# Fitting a nanobody to a helix and strand of TusB

The surface this nanobody covers on TusB, a sulfurtransferase complex subunit from Gammaproteobacteria, lies near the target's C terminus. It runs along an exposed helix, through a short loop and onto a strand, offering both nonpolar side chains and backbone hydrogen-bonding groups.

Target sequence: MILHTINKPAALRLCEKLIQADDQVILIEEGVYLANTDMPGEVSVICTDAMARGWDVGDVKQIDYAEFVSLTVQAEKVCNWF

Starting nanobody (VHH): QVQLVESGGGSVQAGGSLRLSCAASGSDIIIEAGGWYRQAPGKQRELVAAIIRSGITYYADFVKGRFTISRDNAKNTVYLQMNSLKPEDTAVYYCKALIAYRADHMEGDNYWGQGTQVTVSS

Computed backbone of the complex, before any changes:
């Protein structure tokens, strides 16, 4: 299980075939625009980034940056798609 | 090969302070994220605090402002300053670090330290 971090919609094309169903995906910055779209993996979105952009994330799990830090350190492996 | 070297543990009376250090050995590496876990006898290992390279931090609720995590990028070291220690803080403290190479901005792997005992007597 890998933690994937995506910071913009365009980065999805680099990683979408590499994300497994049980991997975690964290949407940060402009990556929040991928929330409530068809995404691989277990998706969470940074609440403050979505609020700052006025983006409706639907039922996607919302986390803050402190939780993002905790998830990053807890992961066995991290891949950043920026 | 990356190794994490922990130091700073020991025995202290309640109300005292200790500073834990976790140094990552190796050249051409970066600590992308570092953290401290603790495990008391008969309990599950639990995350205490974490910090990423940008400086954003996480603290467990039981810390309540008593501990401060920090990092020194030049020394590849993560610190946990523990103040106002209580007997319930007695545990083995483990460093965990997500290590990346500068040329590989896409991936990082986590490594564990050996653990250091912290004992707080009343």
């Amino acid at each position: 299980m890998i933690l994937h971090t995506i910071n913009k919609p365009a980065a999805l094309r680099l990683c979408e075939k590499l994300i497994q169903a049980d991997d975690q995906v964290i949407l940060i910055e402009e990556g929040v625009y991928l929330a409530n779209t068809d995404m691989p993996g277990e998706v969470s979105v940074i609440c403050t980034d979505a609020m700052a952009r006025g983006w409706d994330v639907g039922d996607v799990k919302q986390i803050d940056y402190a939780e993002f830090v905790s998830l990053t350190v807890q992961a066995e492996k991290v891949c950043n798609w920026f | 090969q990356v190794q994490l070297v922990e130091s700073g543990g020991g025995s202290v009376q309640a109300g005292g302070s200790l500073r834990l250090s976790c140094a990552a050995s190796g050249s051409d590496i970066i600590i992308e994220a570092g953290g401290w876990y603790r495990q008391a006898p008969g309990k599950q290992r639990e995350l205490v605090a974490a910090i990423i390279r940008s400086g954003i931090t996480y603290y467990a609720d039981f810390v309540k402002g008593r501990f401060t995590i920090s990092r020194d990028n030049a020394k590849n070291t993560v610190y946990l300053q523990m103040n106002s220690l209580k007997p319930e803080d007695t545990a083995v403290y483990y460093c965990k670090a997500l290590i990346a190479y500068r040329a590989d901005h896409m991936e990082g792997d986590n490594y564990w330290g050996q653990g250091t005992q912290v004992t707080v007597s009343s």

Numbering is sequential along each chain and follows no antibody scheme. Every structure here is computed, and each gain, loss or neutral effect is an estimate rather than a measurement.

At the start, the binder's CDR2 and framework residue L47 rest on the target helix, between Y65 and Q74. The binder's CDR3 meets the end of that helix and follows the target's loop and strand from A75 to W81. Each mutant carries one change to the binder and is compared with the parent sequence, meaning the best design so far.

## 1. Position 105 in CDR3

H to L at position 105 is predicted to be harmless, with no clear gain either. The histidine only grazes target N80, and leucine makes no lasting contact, so this side chain probably contributes little to the interface. The parent sequence keeps H105.

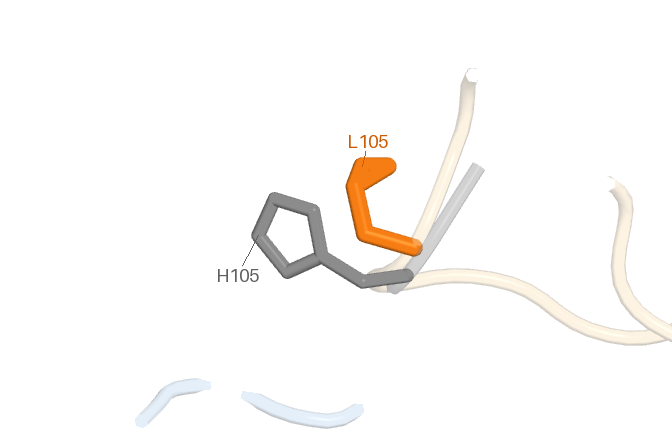
H to L at position 105, with the old side chain gray and the new one orange; target residues, blue in these close-ups, are too distant to appear. Each close-up shows one of several predicted models, with close polar atoms joined by dashes; the description keeps to bonds found in a majority of the models.

## 2. Position 58 in CDR2

Y to L at position 58 is predicted to be very harmful. The tyrosine lies against V69 and S70 of the target helix, whereas the mutant cannot be placed reliably on the target. Leucine is nonpolar but lacks the broad, flat ring, which suggests that hydrophobicity alone is insufficient. Y58 stays.

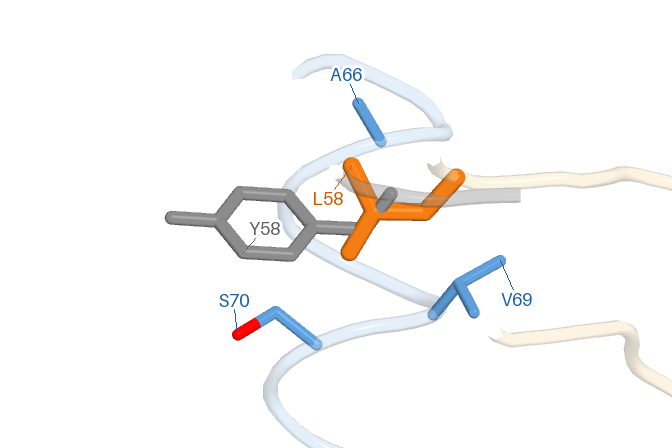
Y to L at position 58, beside target A66, V69 and S70.

## 3. Position 58 in CDR2

With Y to N at position 58, predicted affinity is lower. Again no dependable binding arrangement emerges. A small polar amide probably cannot replace the ring's coverage of target V69 and S70, so the parent sequence is unchanged.

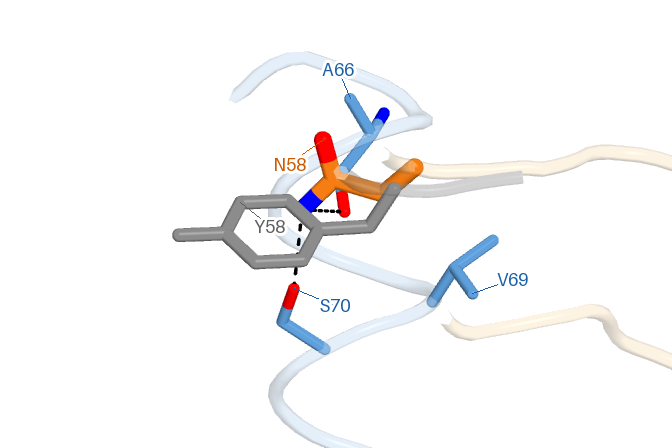
Y to N at position 58, with target A66, V69 and S70.

## 4. Position 109 in CDR3

D to Y at position 109 is expected to help. The aspartate only brushes target E76 and K77, while tyrosine both lies against K77 and hydrogen-bonds to it. An aromatic ring suits lysine's long hydrocarbon stem, and removing a negative charge near E76 may also contribute. Next door, binder N110 gains a hydrogen bond to the backbone of target T72 and contact with V73. This mutant becomes the parent sequence.

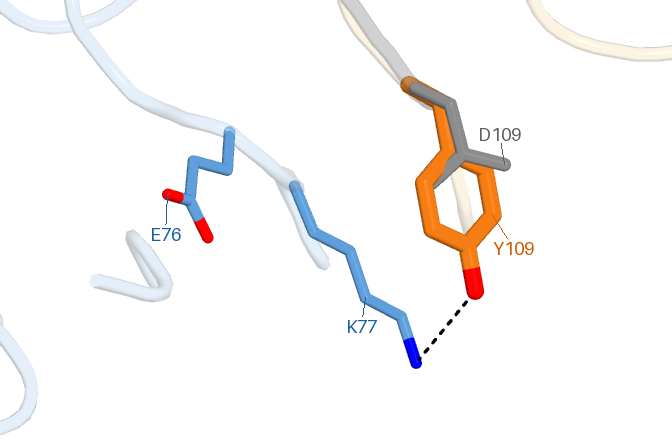
D to Y at position 109, near target E76 and K77.

## 5. Position 56 in CDR2

Predicted binding is weaker after I to P at position 56. Isoleucine spans target Y65 and V69, a helical turn apart, but proline touches only Y65. Losing that nonpolar bridge is a likely cause, and proline may also constrain the loop. I56 is retained.

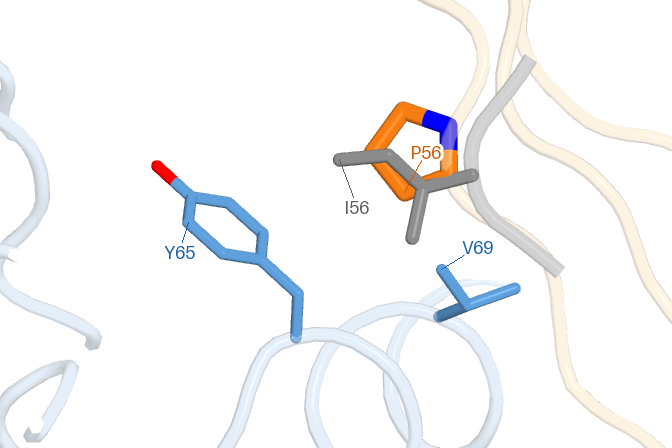
I to P at position 56, alongside target Y65 and V69.

## 6. Position 50 in CDR2

A to L at position 50 is predicted to be strongly deleterious. Alanine's methyl group sits against target V73, and with leucine the complex has no trustworthy model. The likely reason is crowding, since a larger side chain here would hold the helix away. A50 stays.

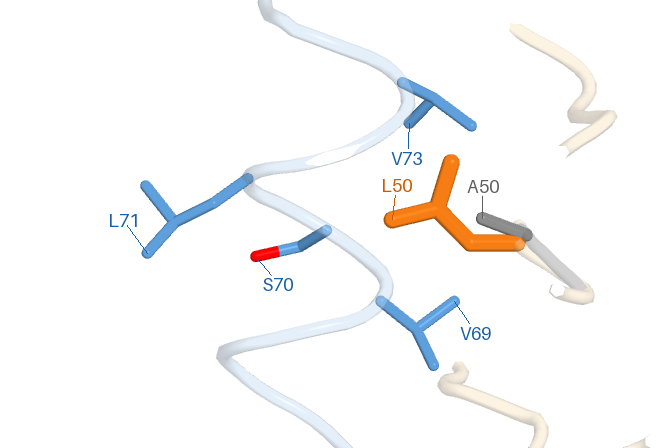
A to L at position 50, overlaid on the parent's pose with target V69, S70, L71 and V73.

## 7. Position 58 in CDR2

Y to H at position 58 is expected to hurt badly. In the current parent sequence, tyrosine covers target A66, V69 and S70; with histidine, the binder's placement is uncertain. Taken with leucine and asparagine, this smaller, more polar ring suggests that the site needs tyrosine's size and shape. The change is dropped.

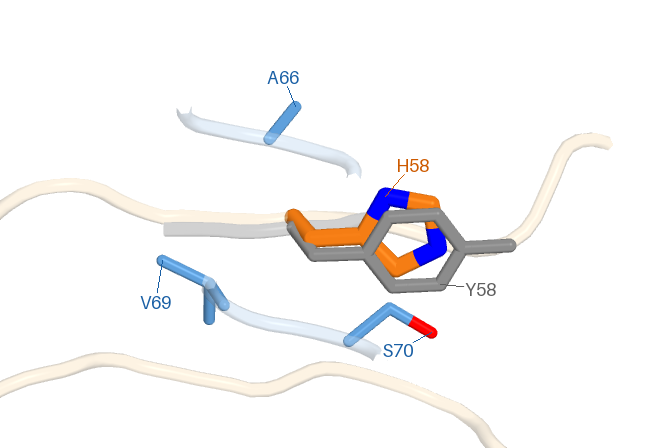
Y to H at position 58, facing target A66, V69 and S70.

## 8. Position 96 in CDR3

K to N at position 96 makes predicted affinity much lower. Lysine leans on target V73 and hydrogen-bonds to its backbone, while the mutant yields no convincing complex. Carbonyls at a helix's C-terminal end are good partners for a positive amine, and asparagine probably lacks both the reach and the charge. K96 is kept.

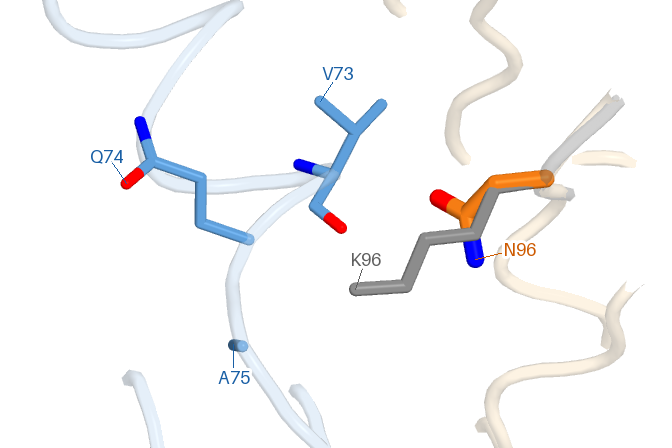
K to N at position 96, overlaid on the parent's pose with target V73, Q74 and A75.

## 9. Position 107 in CDR3

E to A at position 107 is predicted to be harmful. Glutamate forms a salt bridge with target K77 and rests against K77 and C79. Alanine only skims this strand, so the loss could reflect the missing charge pair, the missing packing or both. E107 remains.

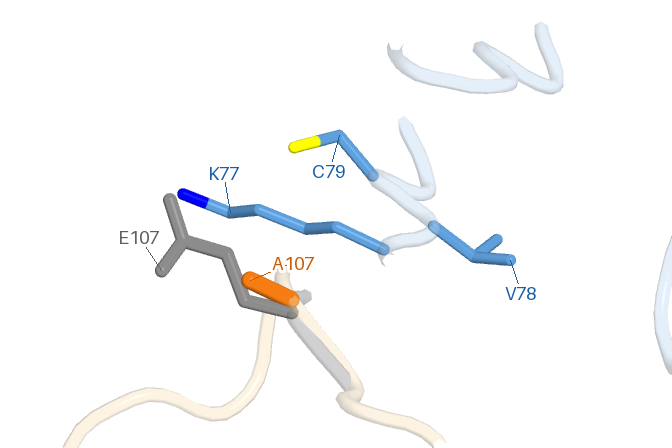
E to A at position 107, beside target K77, V78 and C79.

## 10. Position 98 in CDR3

For L to T at position 98, predicted binding is weaker. Both residues touch target V78, but threonine offers less nonpolar surface. Binder A33 gains contact with target T72, while binder N110 loses its hold on T72 and V73, hinting at a less favorable seating. The parent sequence keeps leucine.

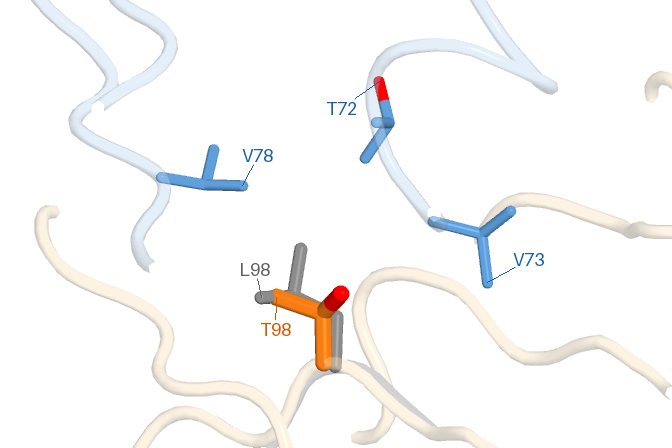
L to T at position 98, with target T72, V73 and V78.

## 11. Position 52 in CDR2

I to P at position 52 is predicted to be highly deleterious. Isoleucine nestles against F68, V69 and T72 of the target helix, and the proline mutant finds no reliable position. Proline probably fills this patch poorly, and its lack of a backbone NH may disturb CDR2. I52 stays.

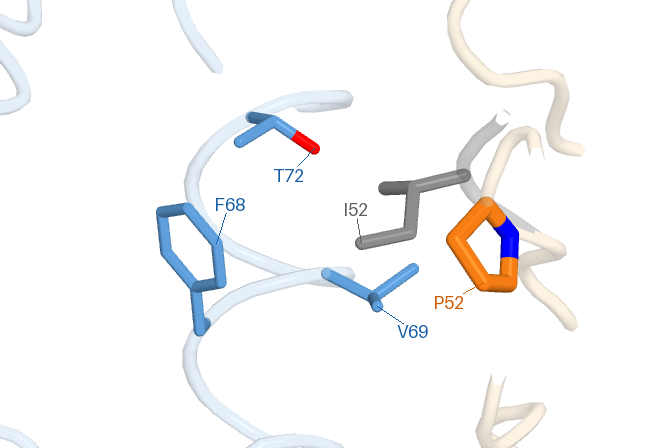
I to P at position 52, near target F68, V69 and T72.

## 12. Position 96 in CDR3

K to Q at position 96 is expected to hurt greatly. Glutamine keeps the hydrogen bond to the backbone of target V73 but loses lysine's packing against that residue. As both amides fare poorly, length and positive charge seem to matter beyond simply having a donor. The change is discarded.

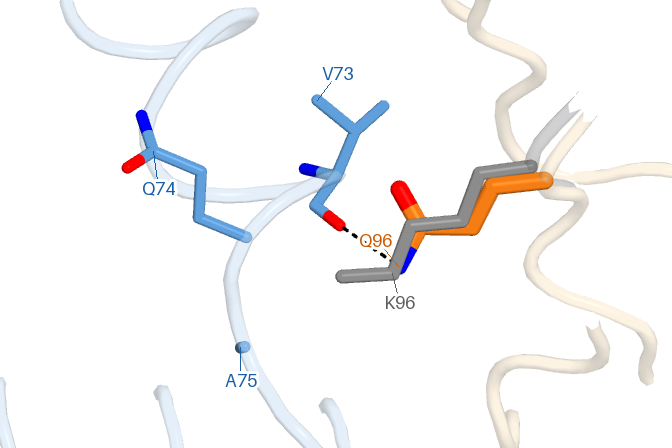
K to Q at position 96, next to target V73, Q74 and A75.

## 13. Position 52 in CDR2

Predicted affinity is lower with I to L at position 52. Leucine touches the same target residues, F68, V69 and T72, so the contacts do not explain the drop. Isoleucine's branching near the backbone may give a fit that neither leucine nor proline reproduces. I52 is retained.

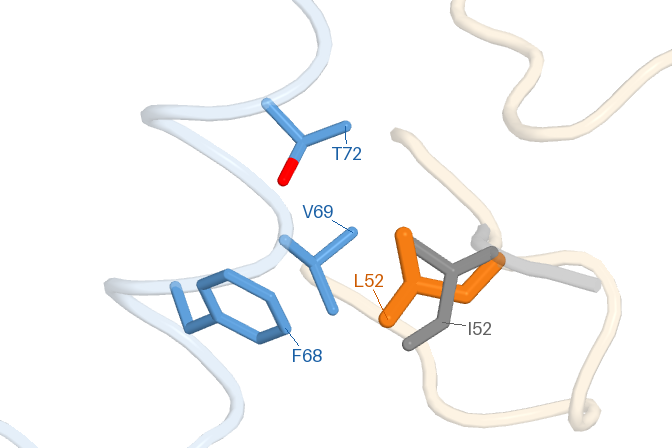
I to L at position 52, against target F68, V69 and T72.

## 14. Position 33 in CDR1

A to M at position 33 is predicted to be very harmful. Alanine makes only glancing contact with target T72 and V73, yet methionine leaves the binding arrangement unresolved. A lightly touching residue does not necessarily have room to grow, and methionine probably crowds the helix. A33 stays.

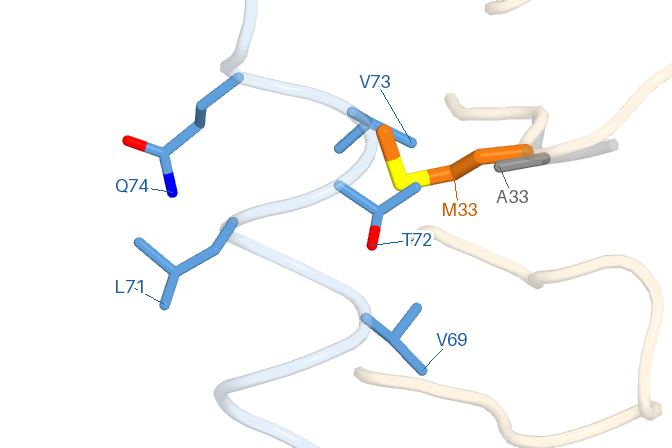
A to M at position 33, overlaid on the parent's pose with target V69, L71, T72, V73 and Q74.

## 15. Position 106 in CDR3

M to R at position 106 is predicted to be beneficial. Both residues make a main-chain hydrogen bond with target N80 and lie against W81, so the contacts leave the gain unexplained. Arginine may form a cation–π interaction with the tryptophan ring, though that is an inference. R106 joins Y109 in the parent sequence.

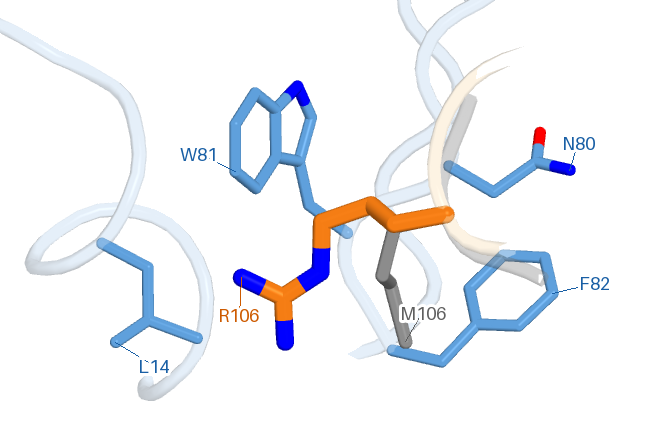
M to R at position 106, with target L14, N80, W81 and F82.

## 16. Position 108 in CDR3

Predicted binding is stronger with G to A at position 108. The main-chain hydrogen bond with target V78 persists, and alanine may steady the loop by limiting its flexibility. Binder E32 gains a hydrogen bond to target N80, binder K96 gains one to the A75 backbone, and binder L98 now touches V73. Meanwhile, binder N110 lets go of target T72, V73 and A75. The change is carried into the parent sequence.

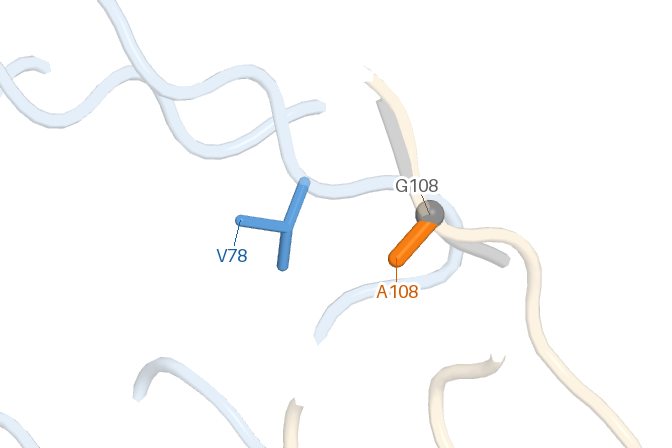
G to A at position 108, opposite target V78.

## 17. Position 98 in CDR3

L to Y at position 98 makes predicted binding far weaker. Leucine touches target V73, K77 and V78. Tyrosine gives up K77 but reaches T72 and A75, and hydrogen-bonds to the backbone of T72, V73 and A75. Binder Y37 and N110 also gain hydrogen bonds to the target backbone.

However, binder K96 loses its packing on target V73 and its bonds to Q74 and A75. The bulky ring appears to displace this lysine, a cost the new contacts may not repay. L98 is kept.

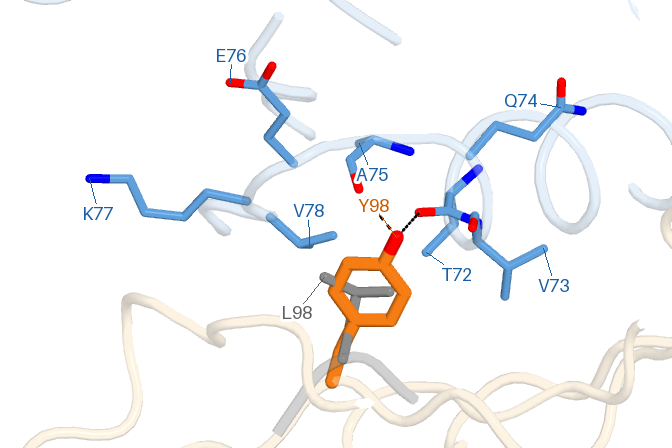
L to Y at position 98, beside the target stretch from T72 to V78.

## 18. Position 32 in CDR1

E to Q at position 32 is predicted to be strongly deleterious, although both residues hydrogen-bond to target N80. Binder N110 regains target T72 and V73, but binder I52 loses T72, K96 loses A75 and L98 loses V73. The negative charge may strengthen the N80 bond or help seat the loops; the contacts alone do not account for so large a drop. E32 stays.

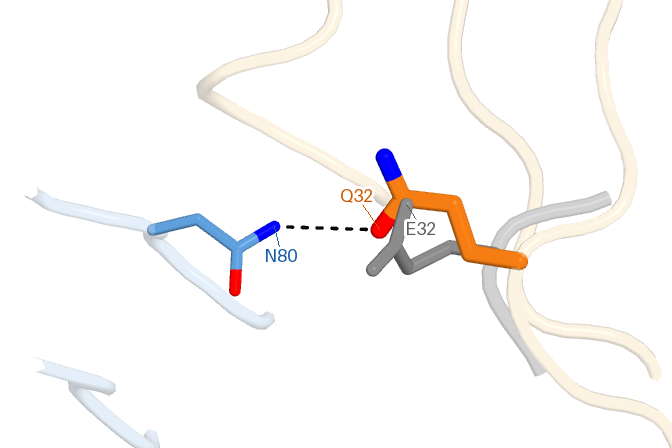
E to Q at position 32, next to target N80.

## What TusB wants from a binder

The best design combines D to Y at position 109, M to R at position 106 and G to A at position 108. Its interface is modelled with confidence, and it is predicted to be far better than the starting nanobody.

Final nanobody: QVQLVESGGGSVQAGGSLRLSCAASGSDIIIEAGGWYRQAPGKQRELVAAIIRSGITYYADFVKGRFTISRDNAKNTVYLQMNSLKPEDTAVYYCKALIAYRADHREAYNYWGQGTQVTVSS

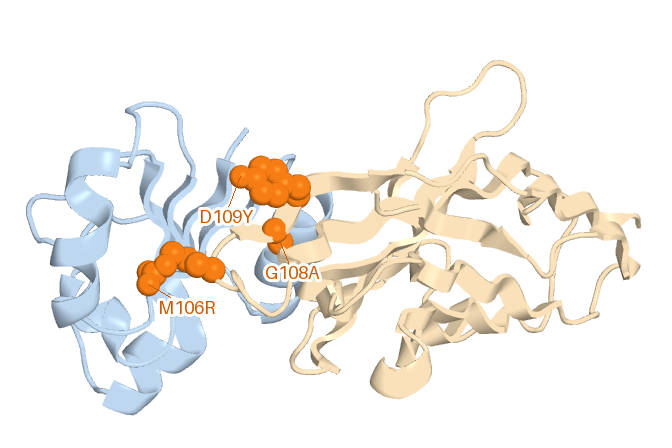
The final complex, with TusB pale blue, the binder pale orange and side chains that differ from the start as orange spheres.

Along the target helix, the predictions favor closely fitted packing: binder I52 on F68, V69 and T72, binder I56 across Y65 and V69, and the ring of binder Y58 over A66, V69 and S70. Near target V73, they favor small residues at binder positions 33 and 50. Where the helix ends, they favor binder K96 bonding to the target backbone, with a medium-sized nonpolar leucine at position 98.

Along the target's loop and strand, binder positions 106, 108 and 110 pair backbone to backbone with N80, V78 and E76. Here the predictions favor arginine at 106 against target W81, alanine at 108, glutamate at 107 and tyrosine at 109 around target K77, and glutamate at 32 facing target N80.

They argue against bulk at binder positions 33, 50 and 98, proline at 52 or 56, smaller residues at 58 or 98, and removing the charges at 32, 96 or 107.